# Replacing residues in an antibody Fv against a Flavobacterium GntR-type protein

The starting design was an antibody Fv modelled against an HTH gntR-type domain-containing protein from Flavobacterium. Every structure and binding change described here was predicted by computation, and none was observed experimentally.

Target sequence: MIKKMTKSVTNIIVNIDNDSSVPKYNQIEQCISNDIINGKIKKGQRIPSITELSNSCSISKDTVGKAYKILRQRNLVFPVFGKGYYVSDNIPVF

Starting design: VH: EVQLQQSGADLVKPGASVKLSCTASGFLSASGVIHWVKQRPEQGLEWIGRIYPDDGETKYDPKFQGKATITTDTSSNTAYLQLSSLTSEDTAVYYCASRMYVGRKPTLYWGQGTSVTVSS VL: DIQMTQSPASLSASVGETVTITCRASGNINNDLAWYQQKQGKSPQLLVYSASKLADGVPSRFSGSGSGTQYSLKINSLQPEDFGSYYCQHRHNGLNTFGGGTKLEIK

The predicted pose of the binder on its target:
């Protein structure tokens, strides 16, 4: 029996191609960034925590963490202590 | 309201080093970023680099590699810019700027600037 | 690697006039462009983000536009407080680049 995650966790589907020459962290980053850019994930929306995405996609926390750092460096997401990651408004290009 | 308070003006000799500070009056957000920007007299803005306070990771413009070192002290809500081997080209006003999140709203704050004068 | 060319470097105008400042990128920057105002003796302040969105508290006489490689900041009906320097700014691969600046002076 699978308990549904009922908190404000976004259902993000990340399909990893294990045979691709593209590193897994890049595949995750590109998937999420495309969803943000295309508006599937909206400004202010919460995305899964590193642990939540690691578990749901069977991908190591280190790999998910690296993808999330790239998303942060692009100002697409920001961490909120104790709450996870949220889609940012890219107000300052900084 | 967050304010960034920068250290006072410095008059320094060529070849020396200087360490400038930038202190947030409120909570430094772990999700934030601190940038340093240089402006020589009557000239434009130059980005020096940035640091993430939560993990200390830095990135520099290649022109400032070896010249600038950015650090933070999270216990005092302070970022630092150290400039080494000073020359007359380092005479400028130096600004810190920070994107911080209050709740989930990002806001960009600027310090007032610190004047550094390098003279023999 | 993206280069930013801002023009003009200097502009003289009278109160009440409309001026336009441009910023040209060497490649497509997908509206990831900000405009800053710096009044004499003051820190820079954000005017426009995402090419066309006004920052909080910025008067509606300011507007940003553009796409791809060409972007503009327009100031309608200049006021005395609008004189100063203006900079565009873009981020690429974690590096930030300011345009060369435009000094707007009273005629």
């Amino acid at each position: 029996m699978i308990k549904k995650m009922t908190k404000s966790v976004t259902n993000i589907i990340v399909n990893i191609d294990n045979d691709s020459s593209v590193p897994k962290y890049n595949q995750i980053e590109q998937c999420i960034s495309n969803d943000i850019i295309n508006g599937k994930i909206k400004k202010g929306q919460r995305i899964p925590s590193i642990t939540e995405l690691s578990n749901s996609c069977s991908i190591s926390k280190d790999t998910v963490g690296k993808a999330y750092k790239i998303l942060r460096q692009r100002n697409l997401v920001f961490p909120v202590f104790g709450k996870g990651y949220y889609v940012s408004d890219n107000i300052p290009v900084f | 309201e967050v304010q960034l308070q920068q250290s006072g003006a410095d008059l320094v000799k060529p070849g020396a080093s200087v360490k400038l500070s930038c202190t947030a009056s409120g909570f430094l957000s772990a999700s934030g970023v601190i940038h340093w920007v240089k402006q020589r007299p009557e000239q434009g803005l130059e980005w020096i680099g940035r640091i993430y306070p939560d993990d200390g990771e830095t990135k520099y413009d290649p022109k400032f590699q070896g010249k600038a070192t950015i650090t933070t002290d999270t216990s005092s809500n302070t970022a630092y810019l150290q400039l080494s081997s000073l020359t007359s080209e380092d005479t400028a006003v130096y600004y810190c700027a920070s994107r911080m999140y209050v709740g989930r709203k990002p806001t960009l704050y600027w310090g007032q600037g610190t004047s550094v004068t390098v003279s023999s | 690697d993206i280069q930013m060319t801002q023009s003009p470097a200097s502009l003289s105008a009278s109160v009440g006039e409309t001026v336009t400042i441009t910023c040209r990128a060497s490649g497509n920057i997908n509206n990831d462009l900000a405009w800053y105002q710096q009044k004499q003796g003051k820190s820079p302040q954000l005017l426009v983000y995402s090419a066309s969105k006004l920052a909080d508290g910025v008067p509606s006489r300011f507007s940003g536009s553009g796409s791809g490689t060409q972007y503009s900041l327009k100031i309608n009906s200049l006021q005395p407080e609008d004189f100063g320097s203006y900079y565009c700014q873009h981020r690429h691969n974690g590096l930030n680049t300011f345009g060369g600046g435009t000094k707007l002076e009273i005629k």

Numbering runs sequentially along each chain, without an antibody numbering scheme. The target's last residue, F94, sat between the antibody chains, among heavy-chain H35, W47, L108 and W110 and light-chain Q89, N96 and F98. Heavy-chain CDR-H2 met the target helix bearing K69 and R72, while CDR-H3 lay against strand residue F78. This design was the first reference, the best so far, from which mutants were made and against which they were judged.

## Heavy-chain R to A at position 99 and T to L at position 107; light-chain R to T at position 91

Our calculations indicated that these replacements disfavored complex formation. Heavy-chain R99 had hydrogen-bonded to target N75 and the F94 backbone, and light-chain R91 to the R74 and V93 backbones; heavy-chain T107 had no consistent contact. Shorter side chains probably could not reach those partners, although the mutant's pose was too uncertain to tell.

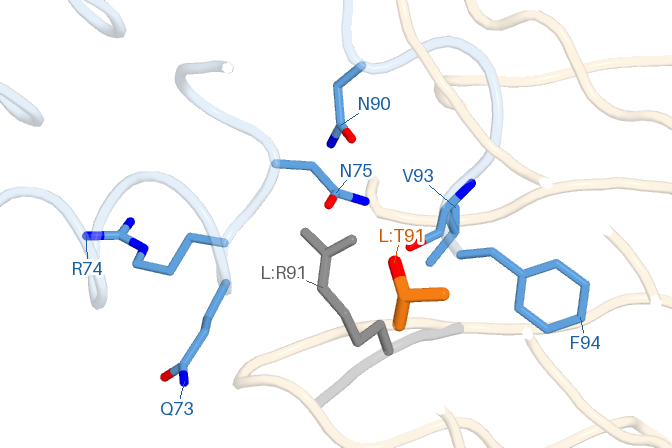
Light-chain R to T at position 91 near target R74, N75 and V93, with the old side chain gray, the new orange and the target blue. Throughout, dashed lines are the polar contacts of just the one model drawn; the text follows the consensus of the predictions, so the two can differ.

## Heavy-chain E to P at position 57; light-chain Y to M at position 49 and S to I at position 50

For this binder, the combination was predicted to hinder binding, and no reliable pose emerged. Light-chain Y49 had rested against target I91, whereas the other two residues only grazed the target. Losing the ring or stiffening CDR-H2 with proline may have contributed.

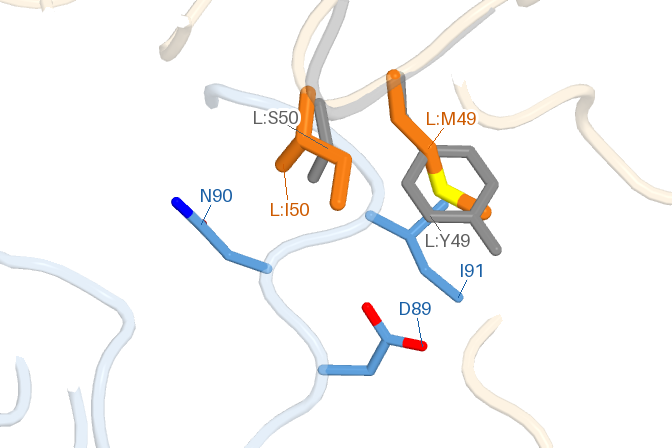
Light-chain Y to M at position 49 and S to I at position 50, overlaid near target D89, N90 and I91.

## Light-chain R to M at position 91

With this replacement applied, predicted binding was reduced. Methionine is long and flexible but cannot donate arginine's hydrogen bonds to the target R74 and V93 backbones. The starting design may have depended on them, as this mutant could not be placed with confidence.

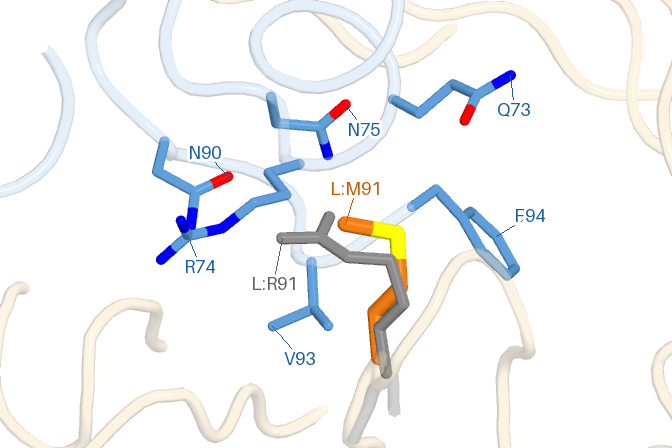
Light-chain R to M at position 91, overlaid near target R74, N75 and V93.

## Heavy-chain D to K at position 55, G to D at position 103 and P to G at position 106

Our calculations indicated that this trio disfavored association, leaving the pose unresolved. Heavy-chain D55 had formed a salt bridge with target K69, so reversing its charge plausibly introduced repulsion. The two CDR-H3 residues had only brushed target F78, D89 and I91.

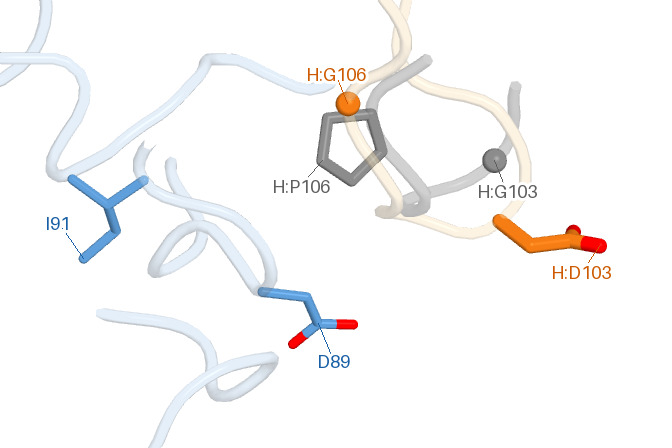
Heavy-chain P to G at position 106 and G to D at position 103, with target D89 and I91.

## Heavy-chain S to V at position 31 and G to Y at position 32; light-chain A to F at position 34

For this binder, these replacements were predicted to hinder binding greatly. Heavy-chain S31 and G32 had made backbone hydrogen bonds to target R72, and light-chain A34 had contacted V93. Bulkier residues may have crowded these close approaches, but no dependable pose confirmed it.

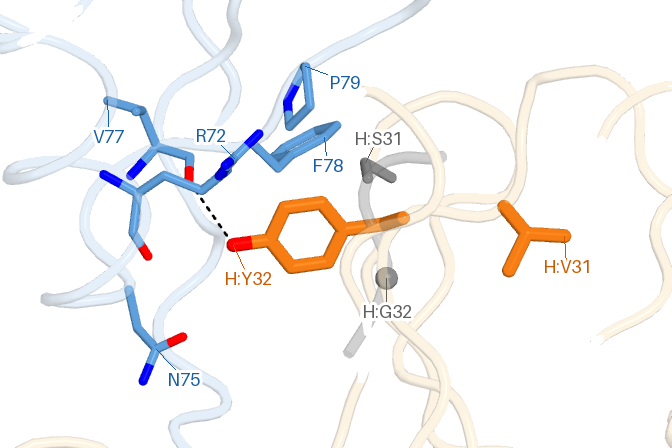
Heavy-chain G to Y at position 32 and S to V at position 31, near target R72, F78 and P79.

## Heavy-chain Y to K at position 52 and E to D at position 57; light-chain N to V at position 96

With these applied, predicted binding was sharply reduced and the pose became uncertain. Heavy-chain Y52 had lain against target R72, where lysine would bring like charges together. Heavy-chain E57 had skimmed K69 and light-chain N96 had contacted F94; their contributions could not be separated.

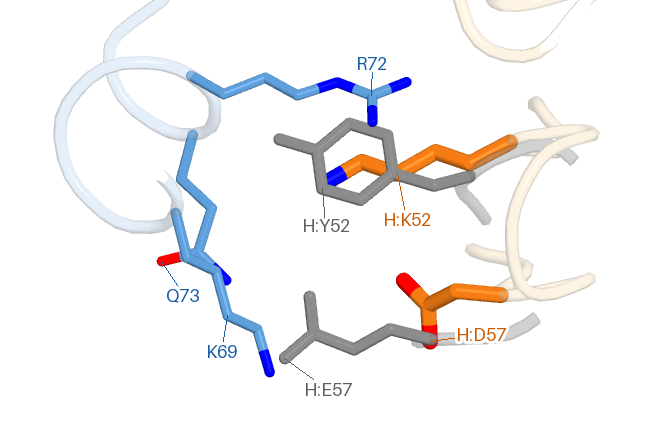
Heavy-chain Y to K at position 52 and E to D at position 57, near target K69, R72 and Q73.

## Heavy-chain R to D at position 99 and L to D at position 108; light-chain D to N at position 32

Our calculations indicated that this set strongly disfavored complex formation, and gave no trustworthy pose. Heavy-chain R99 and L108 had both engaged target F94, while light-chain D32 had grazed V93. Burying carboxylates beside a phenyl ring would probably be costly.

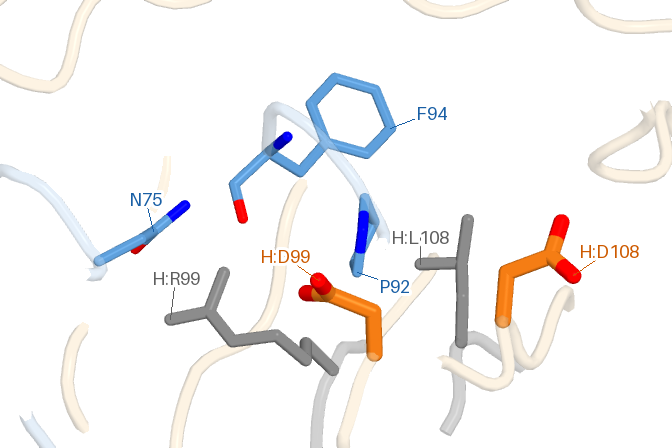
Heavy-chain R to D at position 99 and L to D at position 108, overlaid near target N75, P92 and F94.

## Heavy-chain P to G at position 106

For this binder, glycine alone was predicted to help binding. Like proline, it only brushed target D89 and I91, but its flexibility may have let CDR-H3 settle. Heavy-chain R104 gained contact with target G44, Y52 reached K69, and R99 traded its N75 hydrogen bond for packing. This replacement had earlier been part of an unfavorable trio; on its own it gave the new reference.

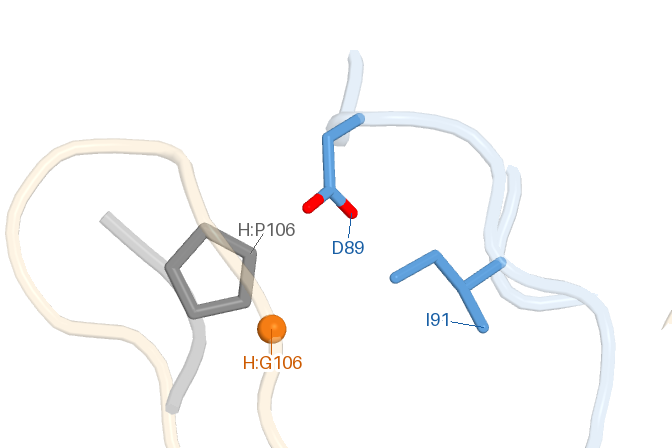
Heavy-chain P to G at position 106, beside target D89 and I91.

## Heavy-chain R to W at position 104; light-chain R to T at position 91 and N to V at position 96

With these applied, predicted binding was greatly enhanced, and all three were carried forward. Heavy-chain W104 kept the contacts with target G44 and F78 and the backbone hydrogen bond to D89, lost Y86, and added packing on K43 and D89. An uncharged ring plausibly suited this lysine-bordered surface better than arginine.

Light-chain V96 offered target F94 a nonpolar neighbor, while T91 gave up backbone hydrogen bonds that had by then shifted to Q73 and R74. A few packing contacts elsewhere disappeared, and no single replacement could be credited.

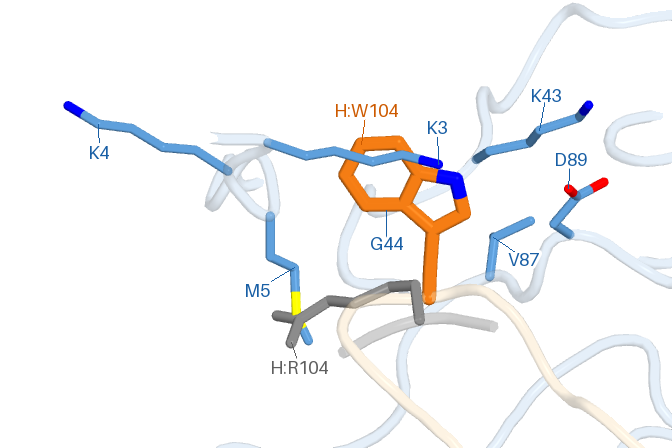
Heavy-chain R to W at position 104, near target K43, G44 and D89.

## Heavy-chain G to P at position 32, D to N at position 54 and Y to L at position 101

Our calculations indicated that these strongly disfavored association, with no settled pose. Heavy-chain G32 and D54 had held target R72 by a backbone hydrogen bond and a salt bridge, and Y101 had covered F78 and S88. Backbone strain, lost charge or the missing ring could each have mattered.

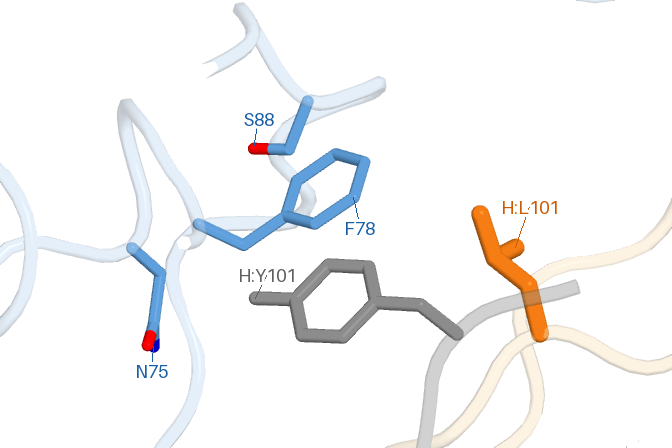
Heavy-chain Y to L at position 101, overlaid near target N75, F78 and S88.

## Heavy-chain D to Q at position 54 and W to Y at position 104; light-chain T to M at position 91

For this binder, the combination was predicted to help binding, and it became the reference. Heavy-chain Q54 exchanged a salt bridge for hydrogen bonds to target R72 and Y85, plus packing on P79. Heavy-chain D55 and E57 now paired with R72, perhaps compensating, although A30 and G32 lost their bonds to it and E57 released K69.

Heavy-chain Y104 kept tryptophan's contacts and added target S88. Light-chain M91, unfavorable alone in the starting design, made only glancing contacts here.

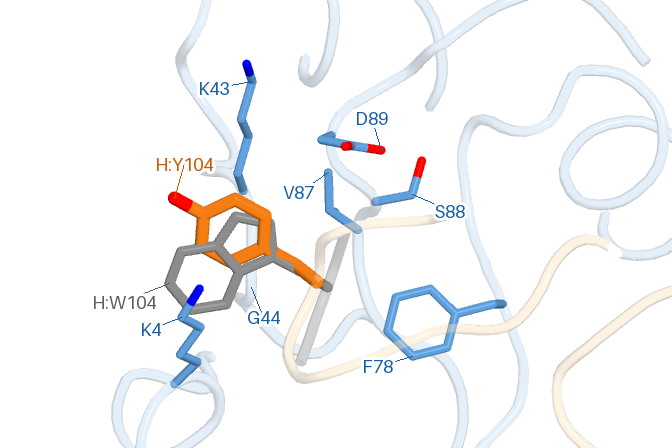
Heavy-chain W to Y at position 104, near target K43, G44, F78, S88 and D89.

## Heavy-chain S to R at position 31, Y to G at position 52 and G to A at position 106

With these applied, predicted binding fell steeply and no convincing pose remained. Heavy-chain S31 had hydrogen-bonded to the target P79 backbone, Y52 had supported R72, and G106 had bonded through its backbone to D89. Removing the ring while adding positive charge near R72 was a plausible cause.

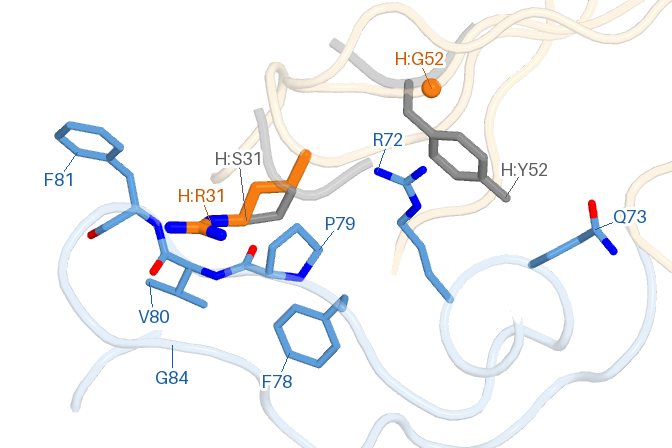
Heavy-chain S to R at position 31 and Y to G at position 52, overlaid near target R72 and P79.

## Light-chain N to E at position 93

Our calculations indicated that this single replacement strongly disfavored complex formation. Both side chains merely grazed target Q73, so the contacts did not explain the loss.

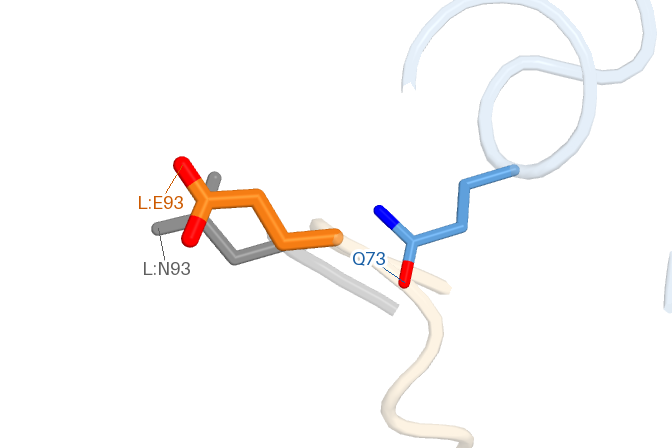
Light-chain N to E at position 93, beside target Q73.

## Heavy-chain K to R at position 105; light-chain D to R at position 32 and Y to F at position 49

For this binder, these were predicted to hinder binding severely, and the pose was indeterminate. Light-chain Y49 had contacted target I91, while heavy-chain K105 and light-chain D32 had skimmed D89 and P92. Extra positive charge may have suited this lysine-rich target poorly.

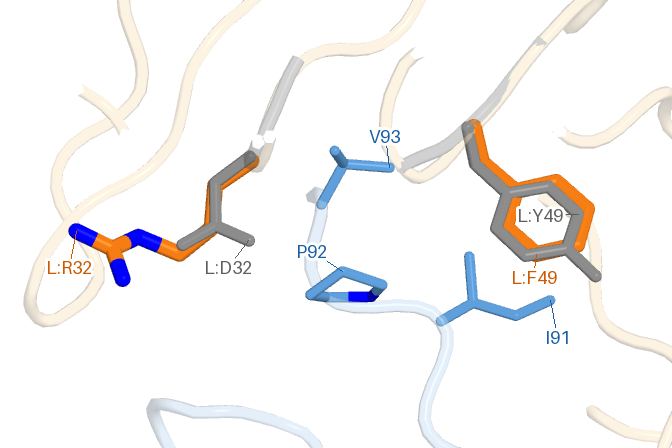
Light-chain D to R at position 32 and Y to F at position 49, overlaid near target I91, P92 and V93.

## Heavy-chain Y to S at position 52, K to R at position 59 and L to I at position 108

With these applied, predicted binding was much reduced, without a reliable pose. Heavy-chain K59 had only brushed target Q73, but Y52 and L108 had packed against R72 and F94. Serine probably left a gap, and isoleucine's different branching may have distorted the pocket.

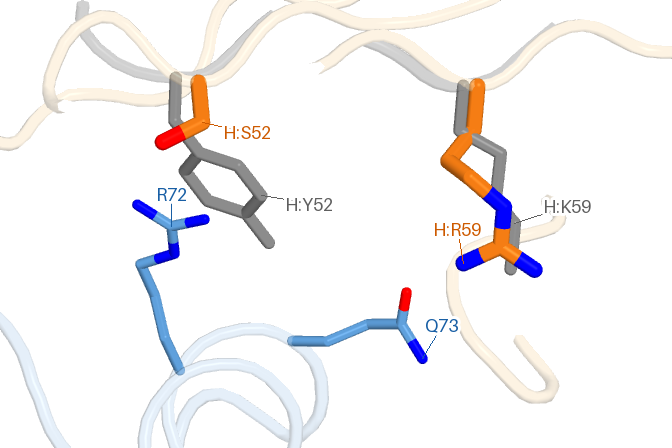
Heavy-chain Y to S at position 52 and K to R at position 59, overlaid near target R72 and Q73.

## Heavy-chain Y to E at position 52 and D to K at position 55; light-chain G to Q at position 94

Our calculations indicated that this set disfavored association. The Fv adopted a different pose, with both heavy-chain positions leaving target R72. Heavy-chain E52 hydrogen-bonded to N34, and K55 bonded to D35 and the I13 backbone, close to the like-charged K40. Light-chain position 94 moved from Q73 to K40. These new contacts apparently did not repay the lost ones.

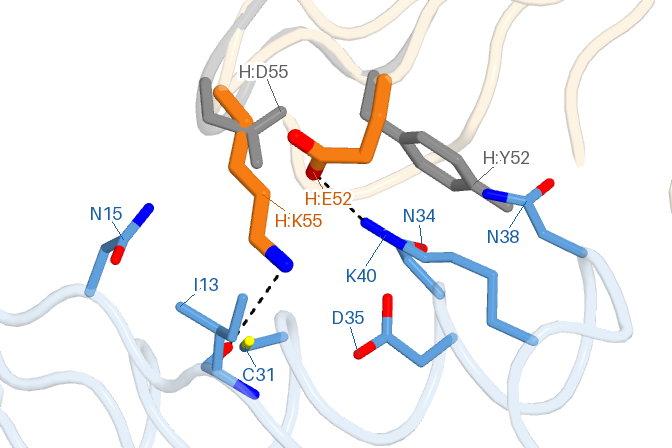
Heavy-chain D to K at position 55 and Y to E at position 52, with the reference overlaid on the mutant's pose near target I13, N34, D35 and K40.

## Heavy-chain S to N at position 31

For this binder, asparagine was predicted to be roughly binding-neutral, and the reference was kept. Serine's hydrogen bond to the target P79 backbone gave way to faint contact with F78 and P79, suggesting that the bond contributed little.

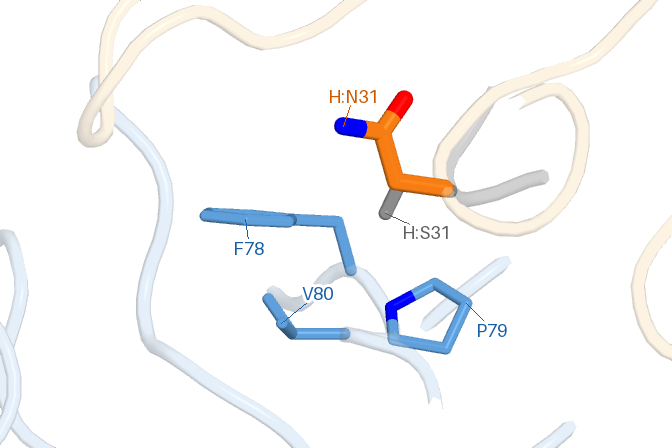
Heavy-chain S to N at position 31, near target F78, P79 and V80.

## Heavy-chain D to E at position 55 and G to E at position 103; light-chain G to S at position 94

With these applied, predicted binding was greatly reduced. Heavy-chain E55 kept the salt bridge to target R72, while E103 only grazed K4, M5 and F78, and light-chain S94 grazed Q73. Heavy-chain Q54, however, lost its contacts with R72, P79 and Y85. That loss may have outweighed new contacts from heavy-chain S31 to P79 and E57 to K69.

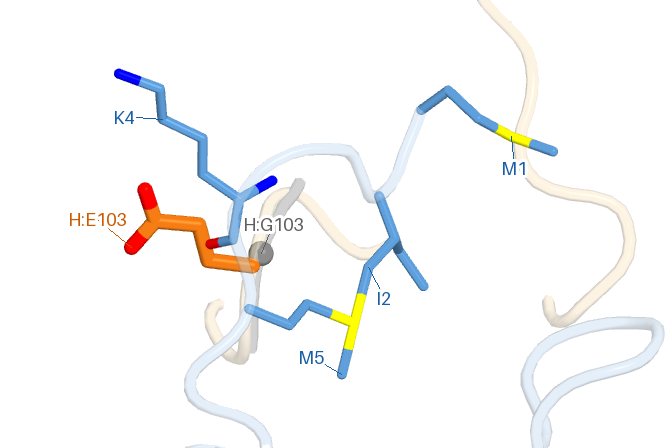
Heavy-chain G to E at position 103, near target M1, K4 and M5.

## What this target wants from a binder

The best design carried heavy-chain Q54, Y104 and G106 with light-chain M91 and V96. It had a confidently modelled interface and far better predicted binding than the start.

Final design: VH: EVQLQQSGADLVKPGASVKLSCTASGFLSASGVIHWVKQRPEQGLEWIGRIYPQDGETKYDPKFQGKATITTDTSSNTAYLQLSSLTSEDTAVYYCASRMYVGYKGTLYWGQGTSVTVSS VL: DIQMTQSPASLSASVGETVTITCRASGNINNDLAWYQQKQGKSPQLLVYSASKLADGVPSRFSGSGSGTQYSLKINSLQPEDFGSYYCQHMHNGLVTFGGGTKLEIK

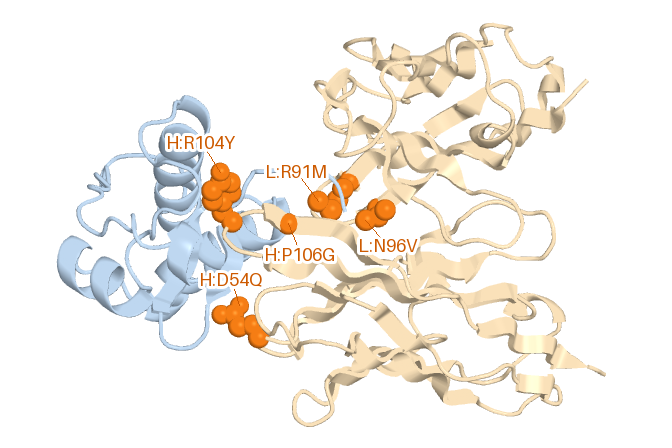
The final complex, with the target pale blue, the binder pale orange and side chains that differ from the start as orange spheres.

The predictions favored a largely nonpolar pocket for target F94, including heavy-chain V37, L108 and W110 and light-chain Y36, V96 and F98, with heavy-chain R99 bonding to the nearby target backbone. Around target R72, they favored a ring at heavy-chain 52, glutamine at 54 and acids at 55 and 57. Target F78 was best served by aromatics at heavy-chain 101 and 104, with glycine at 106 letting the backbone meet D89. Light-chain Y49 covered target I91.

The predictions argued against positive charge facing R72, acids in the F94 pocket, bulk at heavy-chain 32 and glutamate at light-chain 93. Only the last was tested alone, so the other warnings remained inferences from combined replacements.